# Editing a minibinder against a Halopiger DUF371 domain-containing protein

Target sequence: MEEIIHARGHENVSAEHASTFEVTTDDYLTPAGDCILAIEADRAPADFDPDFIAACQDREATITFEIEADGHRDSVVGRGDPDLEFTNERSAVGRTSEYVDDRTIMNGAAFAAEGFDRELVEALADGAEATVTITVE

Starting binder: GPNFSNYSNAQKIAVLYRLLDEADESESDEEFVQRFRDILERMPGKYFEQYAPLLDGASSSDASSLIYKLIDELEEQ

The two are predicted to dock like this:
């Protein structure tokens, strides 16, 4: 099962955050947002299909976050959790810890923003259009 | 409100997770950012000096990124 988000980069994308990564519907980004990979997302967790959400609400689920921009692509694997809510209307957040809030789309992620390919991050920092694909198994 | 400087790092982290949980209860990004600024003012001054200047103009998403970073820092001590 998968969900797709269309977004774009921004000149302030740095992707240096050690424990989280994020895609947001916000239309601006400051240097403070170093977990943010892409902005102007056309969808948020609250917009996801109920069957996709239910599949993610399982500790045994494997969730993959993939982002592609300007021919560069990278992905990170994390886990589902029964406590995932998918109720946030602004932001989707993956995290390496087991913490869960209404933004969280996976926990136990293998890496965070700092782990994404630097050529991909550079494309995002140039403002490239981005496609996010979130897959649950 | 309480002075968080005497809290353990685990207790400080709990305050920060509580703030994150309350983000949807803020009527605006500016209100949420101000709540984080208020917490920083009641923590050790090094955190206020490090984080408060970065909040100018920040969205709630930007501020949340800084909150996650402060949580990481507290966990490493």
């Amino acid at each position: 099962m998968e969900e797709i988000i269309h977004a774009r980069g921004h000149e302030n994308v740095s992707a240096e955050h050690a424990s989280t990564f994020e895609v947001t519907t916000d239309d601006y980004l400051t240097p403070a947002g170093d977990c943010i990979l892409a902005i102007e997302a056309d969808r948020a967790p609250a917009d996801f299909d109920p069957d996709f959400i239910a599949a993610c609400q399982d500790r045994e689920a494997t969730i993959t976050f993939e982002i592609e921009a300007d021919g560069h692509r990278d992905s990170v694997v994390g886990r589902g959790d029964p406590d995932l809510e998918f109720t946030n209307e602004r932001s989707a957040v993956g995290r390496t810890s087991e913490y869960v809030d209404d933004r969280t789309i996976m926990n136990g992620a293998a890496f965070a923003a700092e782990g994404f390919d630097r050529e991909l991050v550079e494309a995002l920092a140039d403002g490239a259009e981005a496609t996010v694909t979130i897959t649950v198994e | 409100g309480p002075n968080f400087s005497n809290y353990s790092n685990a207790q400080k982290i709990a305050v920060l997770y509580r703030l994150l949980d309350e983000a949807d209860e803020s009527e605006s990004d500016e209100e949420f950012v101000q709540r984080f600024r208020d917490i920083l003012e009641r923590m050790p001054g090094k955190y206020f000096e490090q984080y408060a200047p970065l909040l100018d103009g920040a969205s709630s998403s930007d501020a949340s990124s800084l909150i996650y970073k402060l949580i990481d820092e507290l966990e490493e001590q």

The site on this DUF371 protein combines strand residues (T20, E22, T24, S91, R95) with loop residues, including H17 to S19, much of D26 to I36, R90, and Y99 to R103. The 77-residue binder engages it mainly through helix 4 and the preceding loop, while helix 1 lies against target Y99.

The structures are predictions, and every binding outcome is computed from them rather than measured. Each mutant is made from the parent, meaning the best design so far, and compared with it. Below, target residues are marked as such, and all others are the binder's.

## D21->Y and D72->H

After D21->Y and D72->H, the binder is predicted to bind more loosely. In the parent, D21 on helix 1 hydrogen-bonds to target Y99, and D72 on helix 4 to target S19. Bulky rings may suit these polar contacts poorly, but the mutant cannot be placed reliably enough to tell.

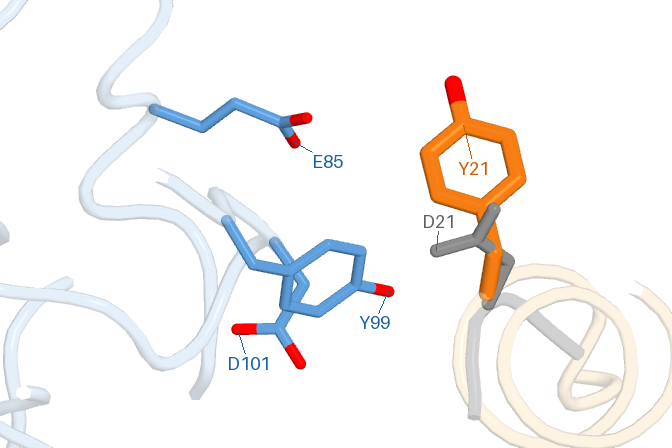
D21->Y overlaid on the parent's pose, with the old side chain gray, the new one orange, and target E85, Y99 and D101 blue. Each close-up shows one of several predicted models, with close polar atoms joined by dashes; only those that persist from model to model count as bonds in the text.

## L20->M, D62->P and D72->Y

The set L20->M, D62->P and D72->Y is predicted to underperform the parent. The edits fall on residues that hydrogen-bond to target R103, T30 and S19, respectively. No dependable pose emerges, though proline lacks a polar side chain for target T30 and could distort helix 4.

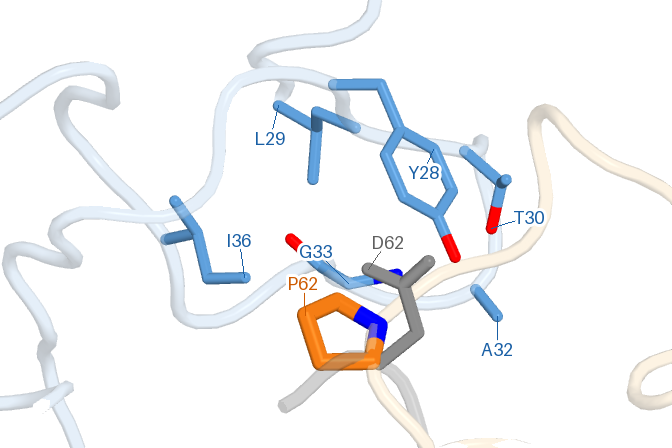
D62->P overlaid on the parent's pose, near target T30, A32 and G33.

## L54->Q, D62->Q and K69->R

Given L54->Q, D62->Q and K69->R, binding is expected to improve. Q62 keeps the hydrogen bonds to target T30, adds one to the backbone of target Y28 and rests against target L29. Glutamine is longer than aspartate and can donate as well as accept hydrogen bonds, which plausibly suits this loop.

R69 preserves the salt bridge to target D34 and adds a backbone hydrogen bond with target H17. Position 54 on helix 3 still only grazes target A32. Although L20 and Y68 lose their hydrogen bonds to target R103 and R95, respectively, this mutant becomes the parent.

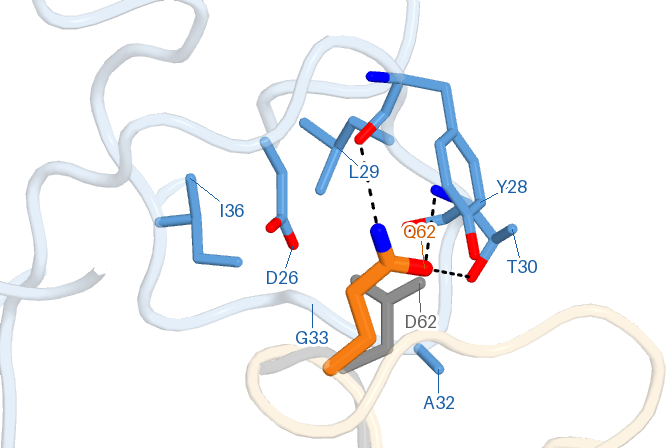
D62->Q beside target Y28, L29, T30 and G33.

## L66->V and R69->Y

Swapping in L66->V and R69->Y leaves a much weaker predicted binder. In the parent, these helix 4 residues lie against target A32 and pair with target D34, respectively. The mutant's placement is uncertain, but removing the positive charge opposite target D34 is a plausible cost.

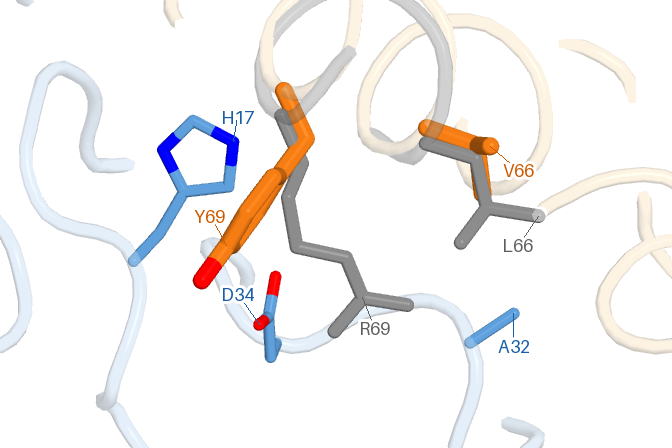
R69->Y and L66->V with target H17, A32 and D34.

## D24->S and Y68->D

Carrying D24->S and Y68->D, the binder is predicted to attach more firmly. On helix 4, Y68 lies against target H17, T20 and C35. D68 keeps the contact with target T20 and forms a salt bridge with target R95, suggesting that charge pairing repays the lost ring.

S24 on helix 1 brushes target D102, where removing an acid may also help. S65 loses contacts along target G33 to C35, yet both edits carry forward.

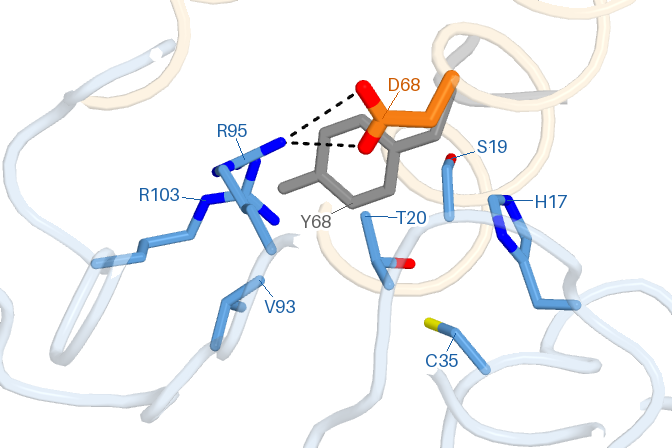
Y68->D among target H17, T20, C35 and R95.

## L20->Q and D21->L

With L20->Q and D21->L, modelled affinity falls. L20 nestles against target Y99 in the parent, and D21 hydrogen-bonds to it. Both replacements merely skim that tyrosine, so exchanging the nonpolar and polar positions seems to loosen helix 1's hold.

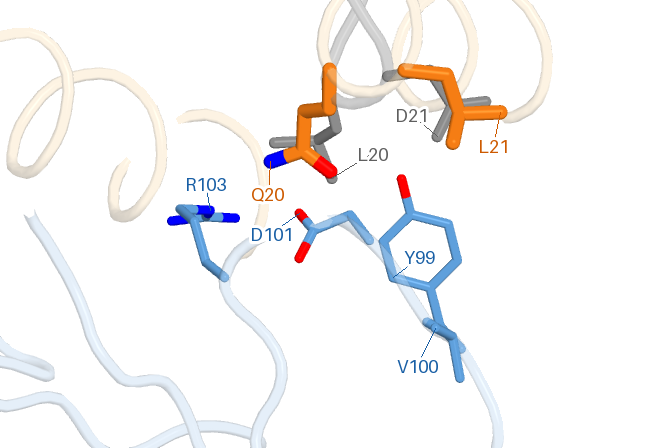
L20->Q and D21->L near target Y99, D101 and R103.

## Y17->R and S61->N

After Y17->R and S61->N, the binder is expected to bind about as before. R17 on helix 1 leans on target Y99 as the tyrosine does. N61 on helix 4 keeps the hydrogen bonds to target D26 and S91 and trades target E22 for target T24, so a small amide appears tolerable. D68 gains a salt bridge to target R103, but the parent stays.

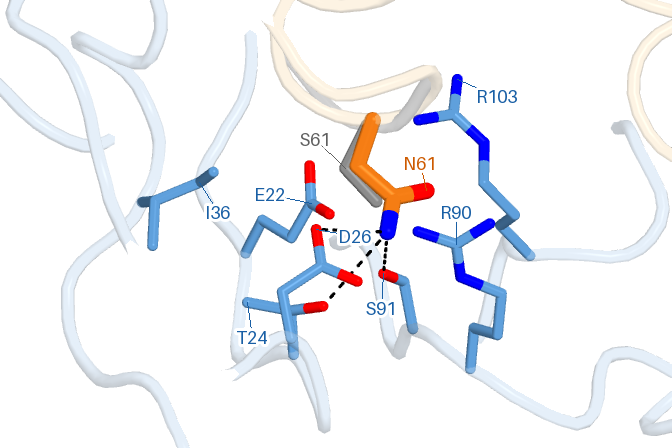
S61->N among target E22, T24, D26 and S91.

## L20->F, Q54->L and D68->E

Together, L20->F, Q54->L and D68->E underperform the parent in the prediction. F20 contacts target R103 as well as target Y99, and E68 pairs with both target R95 and R103. S65 regains its loop contacts, while L54 remains peripheral. These apparent gains do not explain the decline.

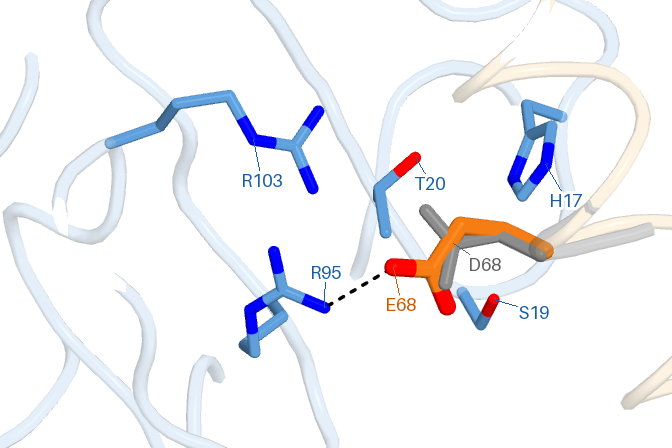
D68->E with target T20, R95 and R103.

## A10->K and L66->V

Given A10->K and L66->V, better binding is expected. Position 10 on helix 1 has no stable target contact in either form. The smaller V66 draws back from target A32, and R69 now also presses against target D34. Valine may give the arginine room to settle, though neither edit is tested alone.

This mutant becomes the parent. It also points to R69->Y as the likelier liability in the earlier pairing with L66->V.

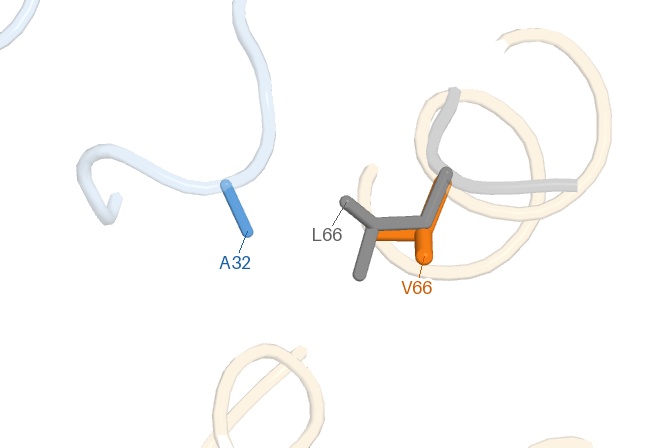
L66->V beside target A32.

## Q62->Y and D68->H

Swapping in Q62->Y and D68->H is predicted to weaken binding greatly. No reliable pose is available. Tyrosine may be too bulky where Q62 meets the backbone of target Y28 and T30, and histidine cannot supply the negative charge that D68 offers target R95.

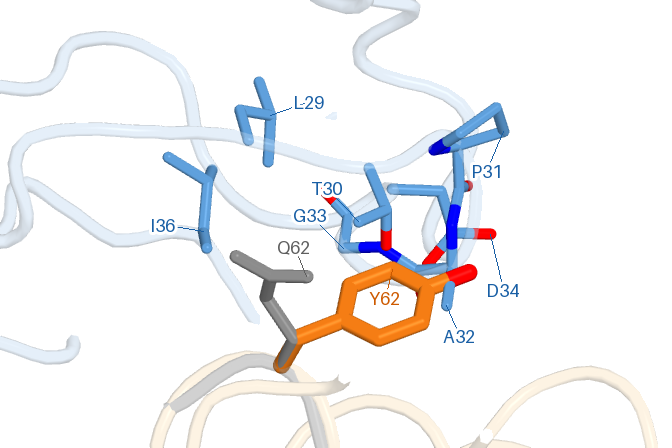
Q62->Y overlaid on the parent's pose, near target L29, T30 and G33.

## Y17->A and S61->Q

Carrying Y17->A and S61->Q, the binder is expected to attach far less firmly. A17 still touches target Y99, with much less surface to offer. Q61 keeps the hydrogen bond to target S91 but loses those to target E22 and D26. Glutamine may be too long for a space that accepts serine or asparagine.

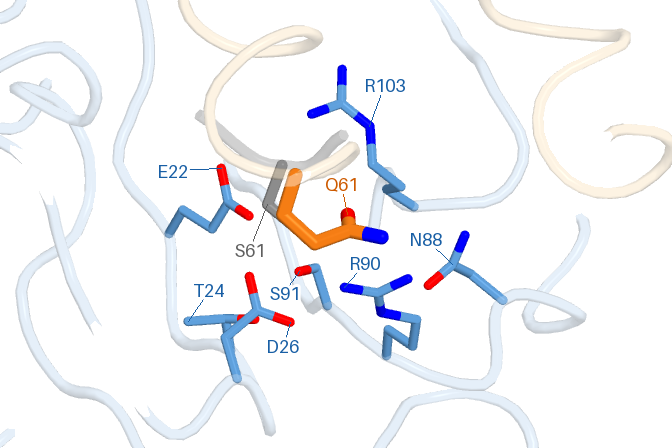
S61->Q among target E22, D26, R90 and S91.

## Y17->T, Q62->S and R69->Y

With Y17->T, Q62->S and R69->Y, computed affinity drops sharply. S62 still bonds to target T30 but loses glutamine's packing and its reach to target Y28. Y69 replaces the salt bridge to target D34 with a hydrogen bond, probably a poor exchange.

T17 hydrogen-bonds to target Y99, but L20 and D21 lose their hold on it, and D21 ends up near the like-charged target D102.

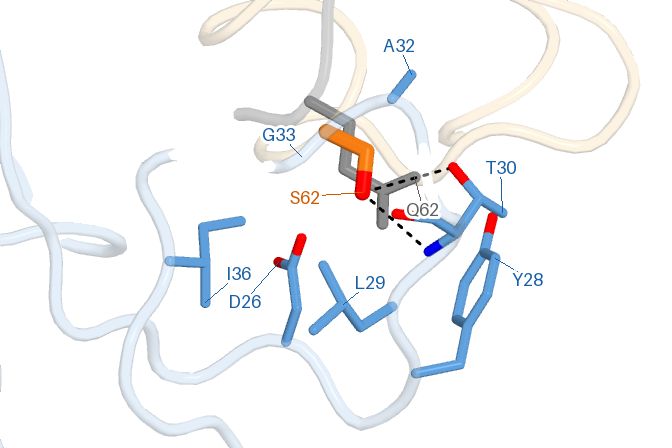
Q62->S beside target Y28, L29, T30 and G33.

## S61->A and R69->E

After S61->A and R69->E, the binder is predicted to bind much more loosely. Lacking a hydroxyl, A61 loses the hydrogen bonds to target E22, D26 and S91. E69 puts an acid beside target D34, presumably turning attraction into repulsion. A new salt bridge from D68 to target R103 does not compensate.

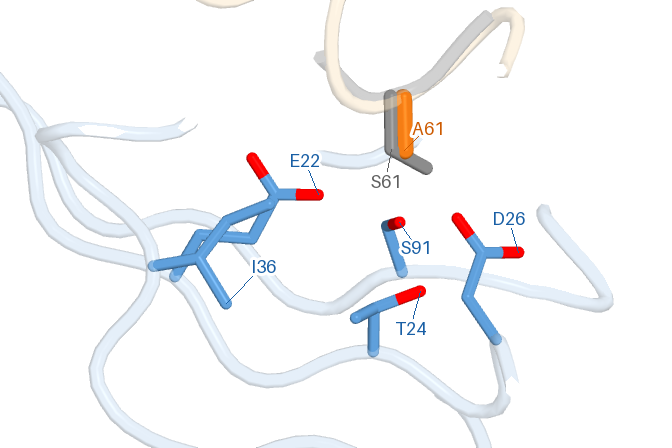
S61->A with target E22, T24, D26 and S91.

## S59->Y and D72->E

The pair S59->Y and D72->E is predicted to fall far short of the parent. In the loop before helix 4, S59 hydrogen-bonds with target D26 and Y28. Y59 lies against both but bonds to target D27 instead. Neighbouring S60, S61 and Q62 all lose hydrogen bonding, suggesting that the ring displaces the start of the helix. E72 also gives up the bond to target S19.

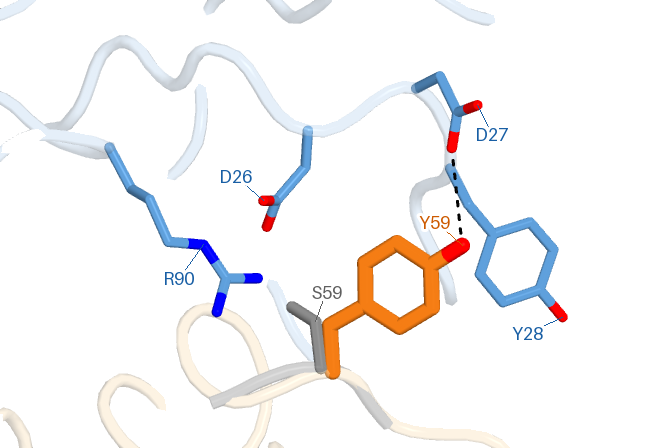
S59->Y near target D26, D27 and Y28.

## D68->E and R69->A

Given D68->E and R69->A, expected binding is greatly diminished. E68 pairs with target R95 and R103 but leaves target T20. A69 scarcely reaches target H17 and loses arginine's links to target A32 and D34. That loss probably matters, although D68->E also appears in an earlier mutant with weaker predicted binding.

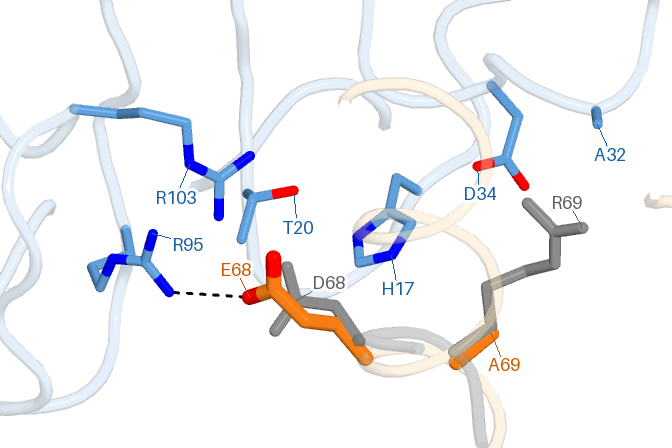
D68->E and R69->A with target H17, D34, R95 and R103.

## A58->Q, Q62->L and D68->N

Swapping in A58->Q, Q62->L and D68->N gives a far weaker predicted binder. Its pose is unresolved. In the parent, loop residue A58 only brushes target Y28, so the other edits are likelier causes: leucine's side chain cannot hydrogen-bond to target Y28 or T30, and neutral asparagine cannot form a salt bridge with target R95.

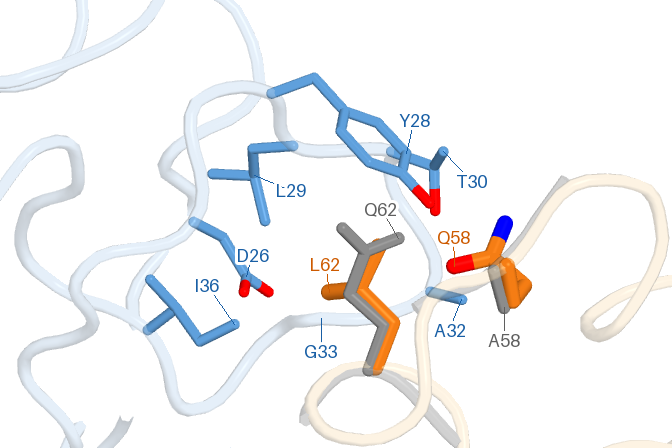
Q62->L and A58->Q overlaid on the parent's pose, near target Y28, L29 and T30.

## F4->L, Q34->A and S60->E

Carrying F4->L, Q34->A and S60->E, the binder is predicted to hold the target more firmly. On helix 4, E60 replaces serine's hydrogen bond to target R90 with a salt bridge. This is the most direct explanation, since position 4 in a loop and position 34 on helix 2 make no lasting target contact, but indirect effects remain possible. All three edits are kept.

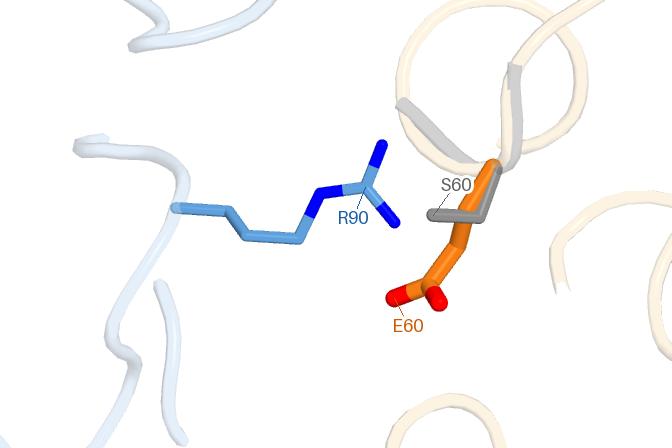
S60->E beside target R90.

## The resulting design

The last mutant is the best overall, with a confidently modelled interface and far better predicted binding than the start. It carries F4->L, A10->K, D24->S, Q34->A, L54->Q, S60->E, D62->Q, L66->V, Y68->D and K69->R.

Final binder: GPNLSNYSNKQKIAVLYRLLDEASESESDEEFVARFRDILERMPGKYFEQYAPQLDGASESQASSVIDRLIDELEEQ

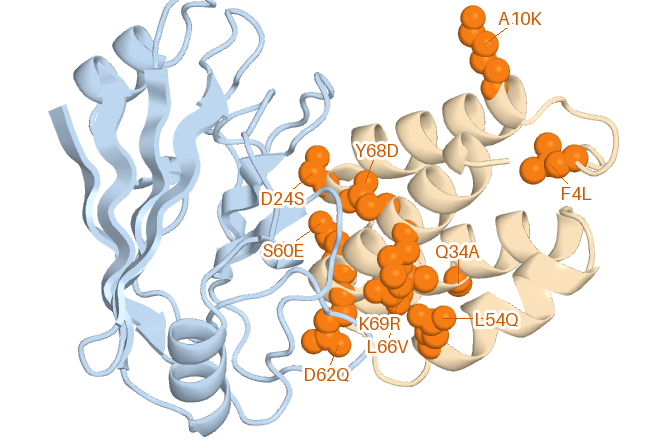
The whole complex, with the target pale blue, the binder pale orange and side chains that differ from the start as orange spheres.

## What this target wants

Because every mutant combines edits, preferences at single positions are inferences. The predictions favor a polar helix 4 with complementary charges: glutamate at 60, joining D29 at target R90; aspartate at 68 for target R95; and arginine at 69 for target D34.

They also favor side chains sized to their surroundings: serine at 59, serine or perhaps asparagine at 61, glutamine at 62 for the backbone of target Y28 and T30, compact valine at 66, and aspartate at 72 for target S19. On helix 1, a large residue at 17, leucine at 20 and aspartate at 21 hold target Y99.

The changes to avoid, on these predictions, are bulk at 59 or 61, loss of hydrogen bonding at 21, 61 or 62, and a neutral or acidic residue at 69.